The surface covered by the binder on this target, a TerD domain-containing protein from Actinomycetes, is a patch of strands and loops where exposed hydrophobic side chains and backbone lie among charged residues. The binder is an 81-residue minibinder with two helices. All structures and binding outcomes here are computed, not measured.

Target sequence: MEVLPRGGVVDLPVEERTWSVTVGWPRLGNPAVDVDVVAFLTDGNDEVRADSDFVFYNAPLAPSGAVELTLGRTDESVVEVRLDQVPMDVDSITIAATLPPGHTFGLVGGVHLMVRTGAGVPHLRSVLDSATTEQSLLLARIYRRGGRWRFRAVGQGYEFGLAELAVKFGVEVDD

Starting binder sequence: SEEIEALKAELKALYKELKALKQQIYAVKEEYQEVASKGNLSEEDKAKLEALEAEIIALEAEYEEIFEEYMYVKYQKDQAQ

Each variant mutates the template, meaning the best binder so far, and is compared with it.

What does K12G + L18T + K19P + E64A do to the starting binder?

Prediction: It is expected to hurt greatly, and no reliable pose emerges. In the template, Lys12 rests on target Pro60, Leu18 on target Leu71, and Lys19 forms salt bridges with target Asp34 and Asp36. Glu64 has no steady partner. Glycine and proline also tend to destabilize helices, but the blame cannot be divided.

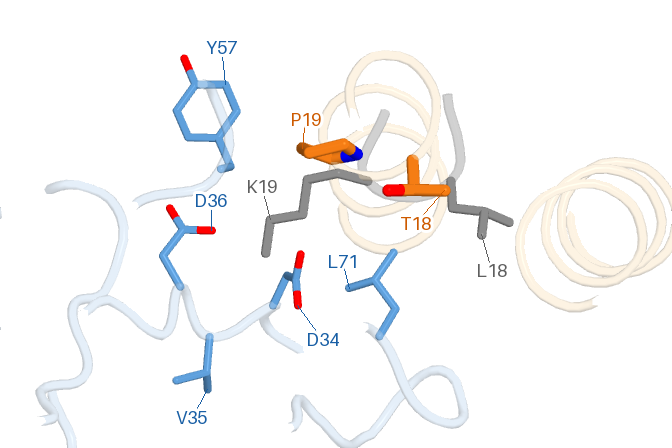
K19P and L18T overlaid on the template's pose near target Asp34, Asp36 and Leu71, with old side chains gray, new ones orange and target residues blue. These views use one predicted model apiece and draw its polar contacts as dashes; some don't hold up in repeat predictions, and the text doesn't count them.

How does Y15M + Y63K + Y70M + K77N fare?

Prediction: Binding is expected to suffer badly, with no dependable pose. The template's Tyr15 lies against target Tyr57, Pro60, Leu69, Thr70 and Leu71. Its Tyr63 and Tyr70 hydrogen-bond to the backbone of target Gly72 and Leu71, respectively, and its Lys77 pairs with target Glu68. Removing three rings and that charge probably strips away too much.

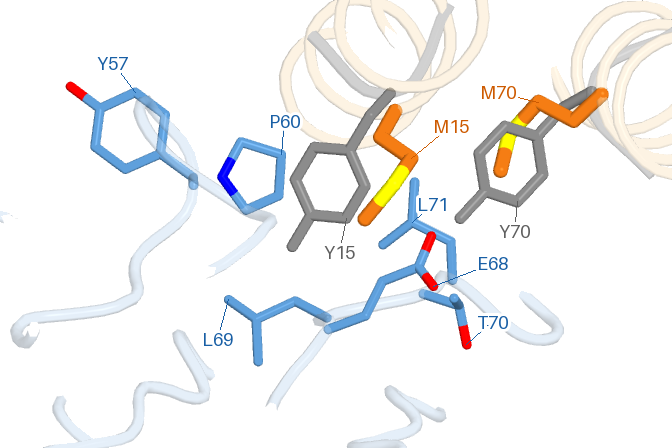
Y15M and Y70M overlaid on the template's pose near target Tyr57, Pro60 and Leu71.

What follows from Q33V?

Prediction: It is expected to make little difference, so the template stays. Valine cannot replace glutamine's hydrogen bond to the backbone of target Ala32. Elsewhere, the binder loses packing on target Pro60 and Leu61 but gains salt bridges to target Arg27 and Arg73, which may compensate.

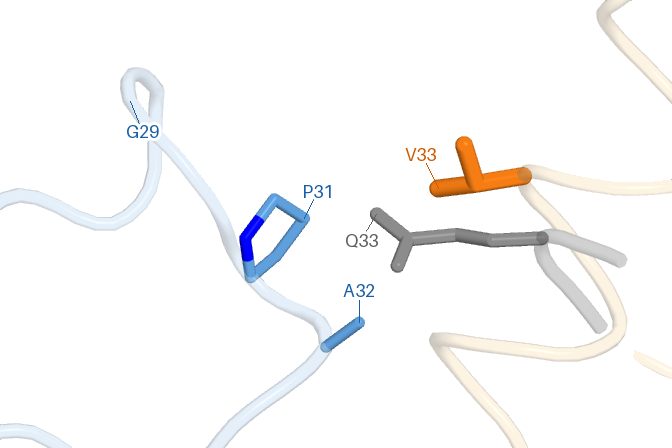
Q33V beside target Gly29, Pro31 and Ala32.

What is the effect of K12Y + Y15F + K16M + K19R?

Prediction: These mutations are expected to help greatly and are carried forward. Tyr12 takes over the contact with target Pro60, and Phe15 keeps all of tyrosine's packing partners. Met16 gives up a hydrogen bond to target Asn58 and only grazes it. Arg19 retains target Asp36 and Tyr57 but loses Asp34. Rings suit proline, and dropping a hydroxyl may suit this hydrophobic patch, though no mutation earns individual credit.

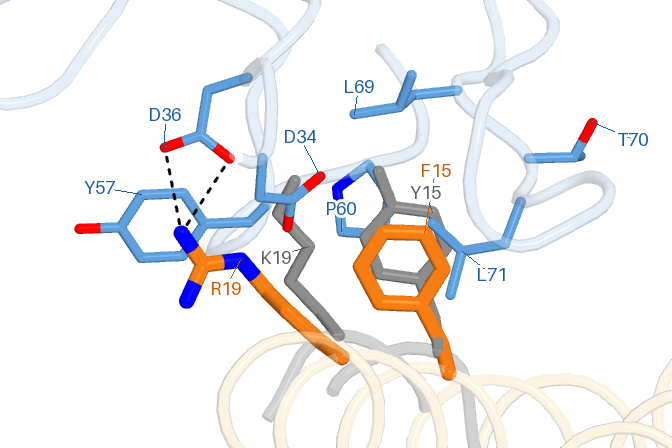
Y15F and K19R beside target Asp36, Tyr57, Pro60 and Leu71.

Where does Y63S lead?

Prediction: This mutation is expected to hurt severely, leaving the pose uncertain. The template's Tyr63 lies against target Arg73 and Thr74 while hydrogen-bonding to the Gly72 backbone. Serine has a hydroxyl too, but is probably too short for either job.

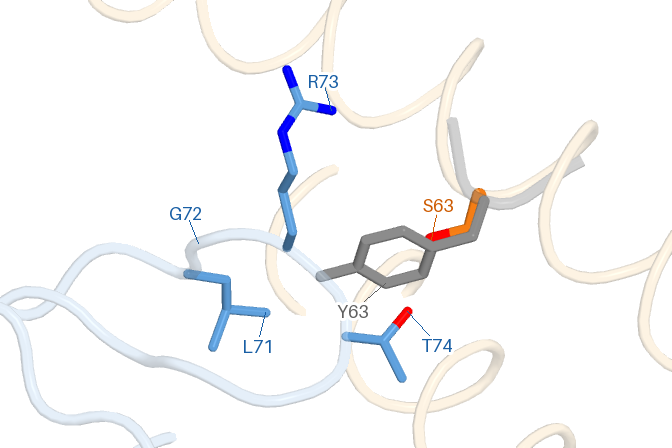
Y63S beside target Gly72, Arg73 and Thr74.

What about K29L?

Prediction: Leucine is expected to help, and it joins the template. Lysine touched target Ala32, whereas leucine also packs against target Arg27, perhaps because it avoids placing one positive charge beside another. The binder's Glu30 gains contact with target Pro31, while its Glu64 loses a salt bridge to target Arg73.

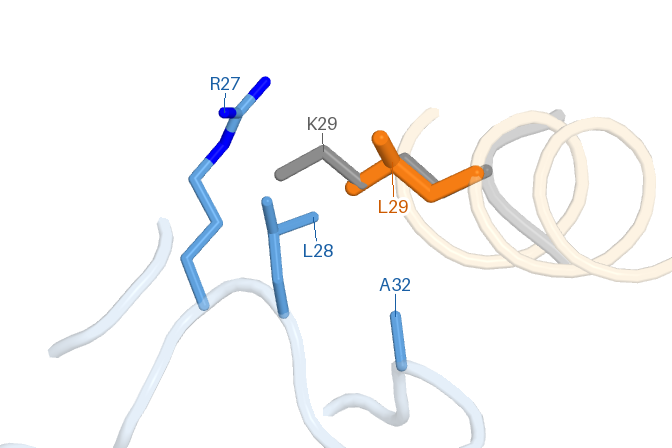
K29L beside target Arg27, Leu28 and Ala32.

How does the binder respond to F15R + M16K + E64N + K77Y?

Prediction: The set is expected to hurt heavily, and no convincing pose is found. It puts a charge where Phe15 meets the hydrophobic patch and removes the one that pairs with target Glu68. Both are plausible causes, though the changes at binder positions 16 and 64 may also matter.

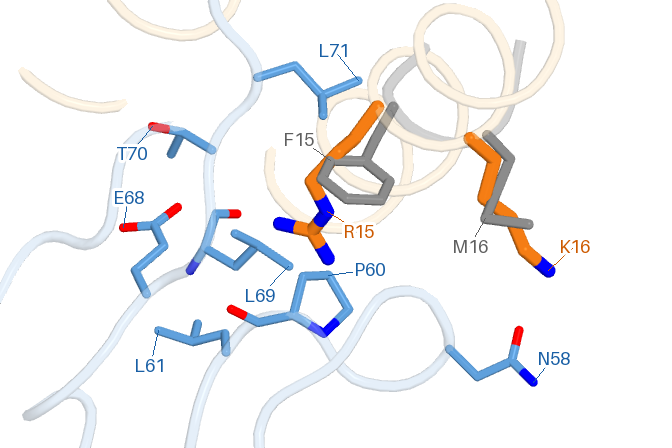
F15R and M16K overlaid on the template's pose near target Asn58, Pro60 and Leu71.

What happens with F15W?

Prediction: Tryptophan is expected to hurt. It keeps phenylalanine's partners and adds a hydrogen bond to the backbone of target Tyr57, but the binder's Lys8 loses contact with target Leu61. The larger ring may nudge the helix out of place.

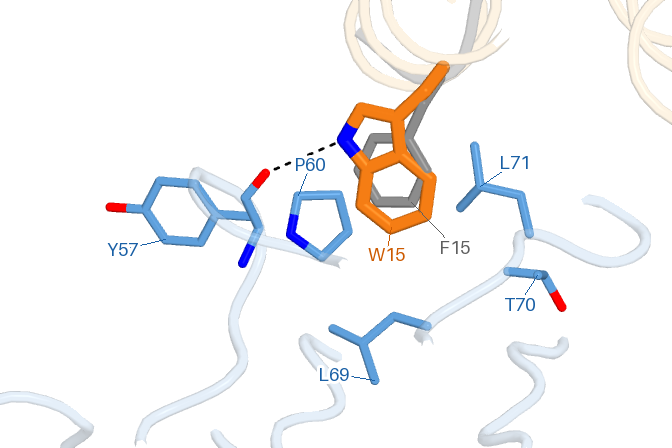
F15W beside target Tyr57, Pro60 and Leu71.

What does E64A do on its own?

Prediction: It is expected to hurt sharply, with no trustworthy pose. The contacts do not explain this, since Glu64 has no steady partner in this template. Its salt bridge to target Arg73 in some earlier models hints that the negative charge is useful.

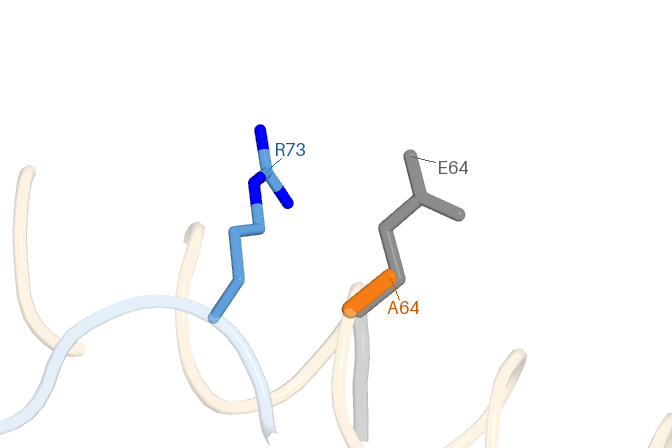
E64A overlaid on the template's pose near target Arg73.

How does F15L + F67L + K74I + D78N compare?

Prediction: Binding is expected to be hurt badly, and the pose is unresolved. The binder loses rings from the hydrophobic patch and from target Gly72. It also gives up salt bridges from Lys74 to target Glu80 and from Asp78 to target Arg82. Relieving nearby like-charge repulsion apparently does not compensate.

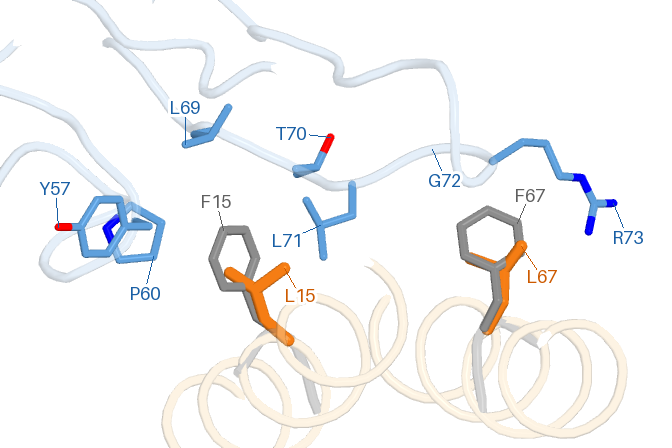
F15L and F67L overlaid on the template's pose near target Tyr57, Leu71 and Gly72.

What comes of F15M + R19I + Q33M + Y70K?

Prediction: This combination is expected to hurt greatly, yielding no credible pose. Besides replacing Phe15, it removes Arg19's salt bridge to target Asp36, Gln33's hydrogen bonds to the backbone of target Gly29 and Ala32, and Tyr70's ring from target Thr70 and Leu71. Any of these losses could contribute.

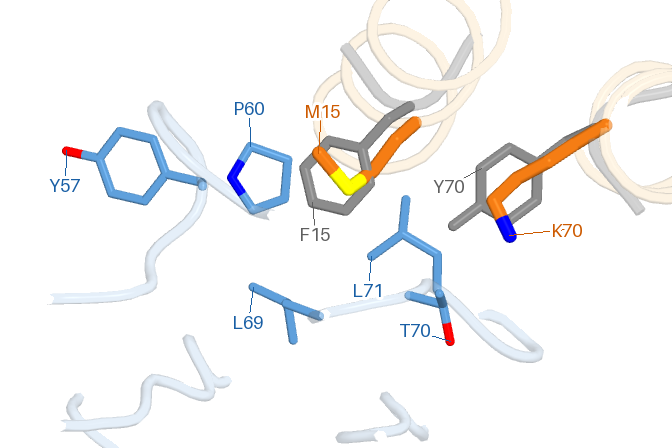
F15M and Y70K overlaid on the template's pose near target Tyr57, Thr70 and Leu71.

And Y12N + F15V + E64W + F67D?

Prediction: These too are expected to hurt severely, without a reliable pose. Asparagine and valine offer less surface than the rings around target Pro60, while aspartate brings a charge to the spot facing target Gly72. The binder also loses Glu64, whose replacement by alanine was costly alone.

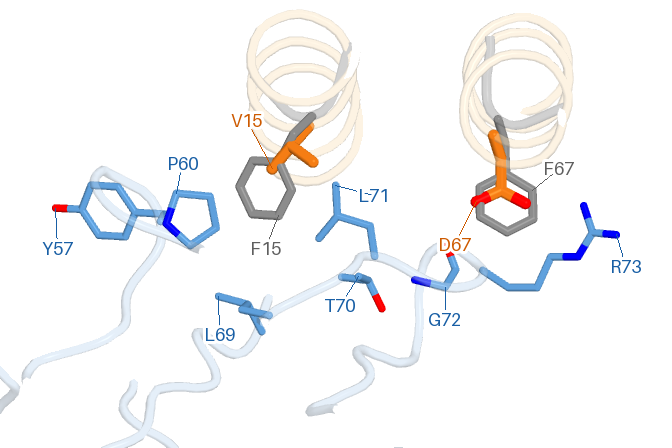
F15V and F67D overlaid on the template's pose near target Pro60, Leu71 and Gly72.

What is the effect of L18I?

Prediction: The swap is expected to hurt. Both side chains pack against target Leu71, so the contacts give no explanation. Isoleucine branches closer to the backbone, which may fit the helix or its partner less well.

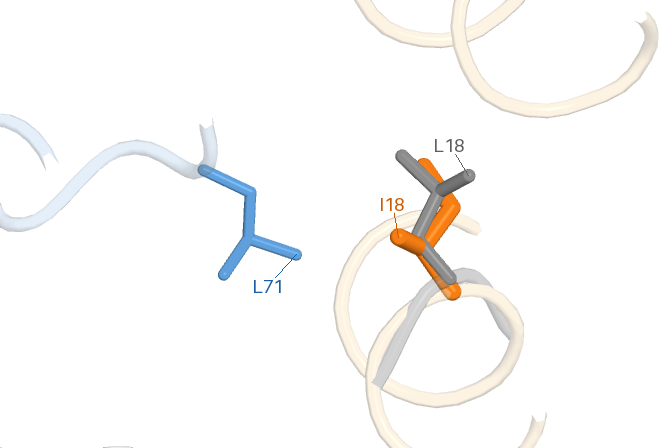
L18I beside target Leu71.

How does Y63F fare?

Prediction: It is expected to hurt a great deal. Phenylalanine still packs on target Thr74 and also touches Arg73, but cannot hydrogen-bond to the Gly72 backbone. Binder contacts with target Pro31, Thr70 and Arg82 also drop away. Together with the serine result, this suggests that the position needs a hydroxyl held at a ring's length.

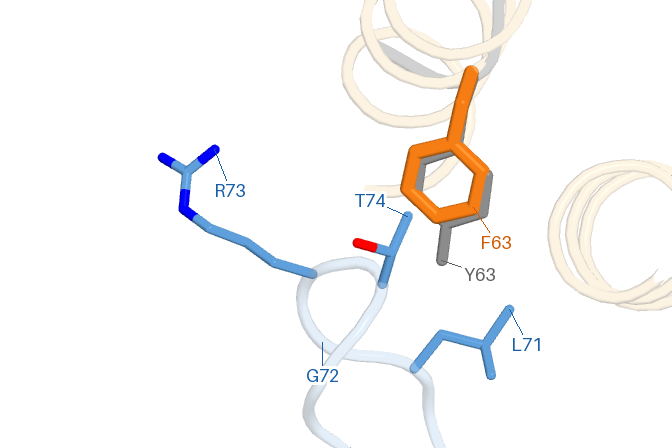
Y63F beside target Gly72, Arg73 and Thr74.

What does I4V + E30S + F67L + K77R bring?

Prediction: The group is expected to help and becomes the template. Position 4 makes no steady contact before or after, and Ser30 only brushes target Pro31, which glutamate packed against. Leu67 still covers target Gly72, so a ring appears unnecessary there. Arg77 keeps the salt bridge to target Glu68. Elsewhere, the binder's Tyr26 gains packing on target Thr74, and its Asp78 no longer sits close to target Glu68 and Glu80. Reduced repulsion may contribute, but no mutation is isolated.

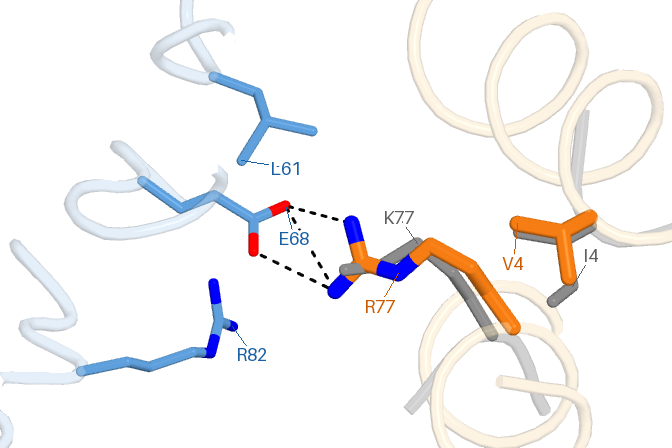
K77R and I4V with target Leu61, Glu68 and Arg82.

What results from Y12K + F15R + S30E + A51E?

Prediction: Binding is expected to be hurt. Lys12 loses tyrosine's contacts with target Asn58 and Pro60, and Arg15 keeps only target Pro60 and Leu71. Neither new glutamate finds a steady partner, and the binder's Tyr70 loses its hydrogen bond to the backbone of target Leu71. Charged chains probably cover this patch less well than rings.

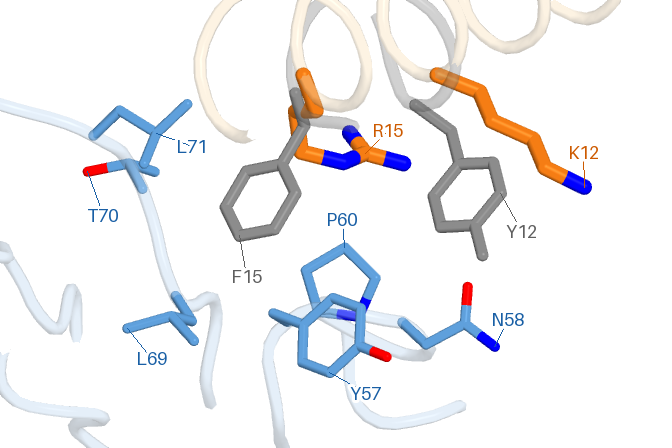
F15R and Y12K beside target Tyr57, Asn58, Pro60 and Leu71.

The best design overall combines K12Y + Y15F + K16M + K19R, K29L, and I4V + E30S + F67L + K77R. It is predicted to bind far better than the starting binder, with a confidently modelled interface.

Final binder sequence: SEEVEALKAELYALFMELRALKQQIYAVLSEYQEVASKGNLSEEDKAKLEALEAEIIALEAEYEEILEEYMYVKYQRDQAQ

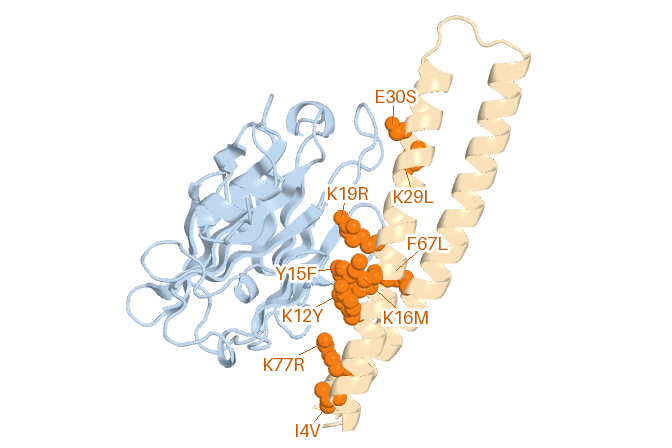
The final complex, with the target pale blue, the binder pale orange and side chains that differ from the start as orange spheres.

Against this target, the predictions favor phenylalanine at binder position 15, on the patch around target Tyr57, Pro60 and Leu71, flanked by the binder's Tyr12 and Leu18. They favor tyrosine at 63, whose hydroxyl reaches the backbone of target Gly72, and leucine at 29, against target Arg27. Leucine suffices at 67, and glutamate is worth keeping at 64, though the reason is unclear.

The best model also uses binder Tyr26 and Tyr70 for packing and hydrogen bonds, and positive side chains at 19, 22, 74 and 77 to meet target Asp36, Asp34, Glu80 and Glu68, respectively. None of these was tested alone. The predictions disfavor tryptophan at 15, isoleucine at 18, serine or phenylalanine at 63 and alanine at 64. Less directly, they argue against smaller or charged residues at 15 and against glycine or proline in the binder's first helix.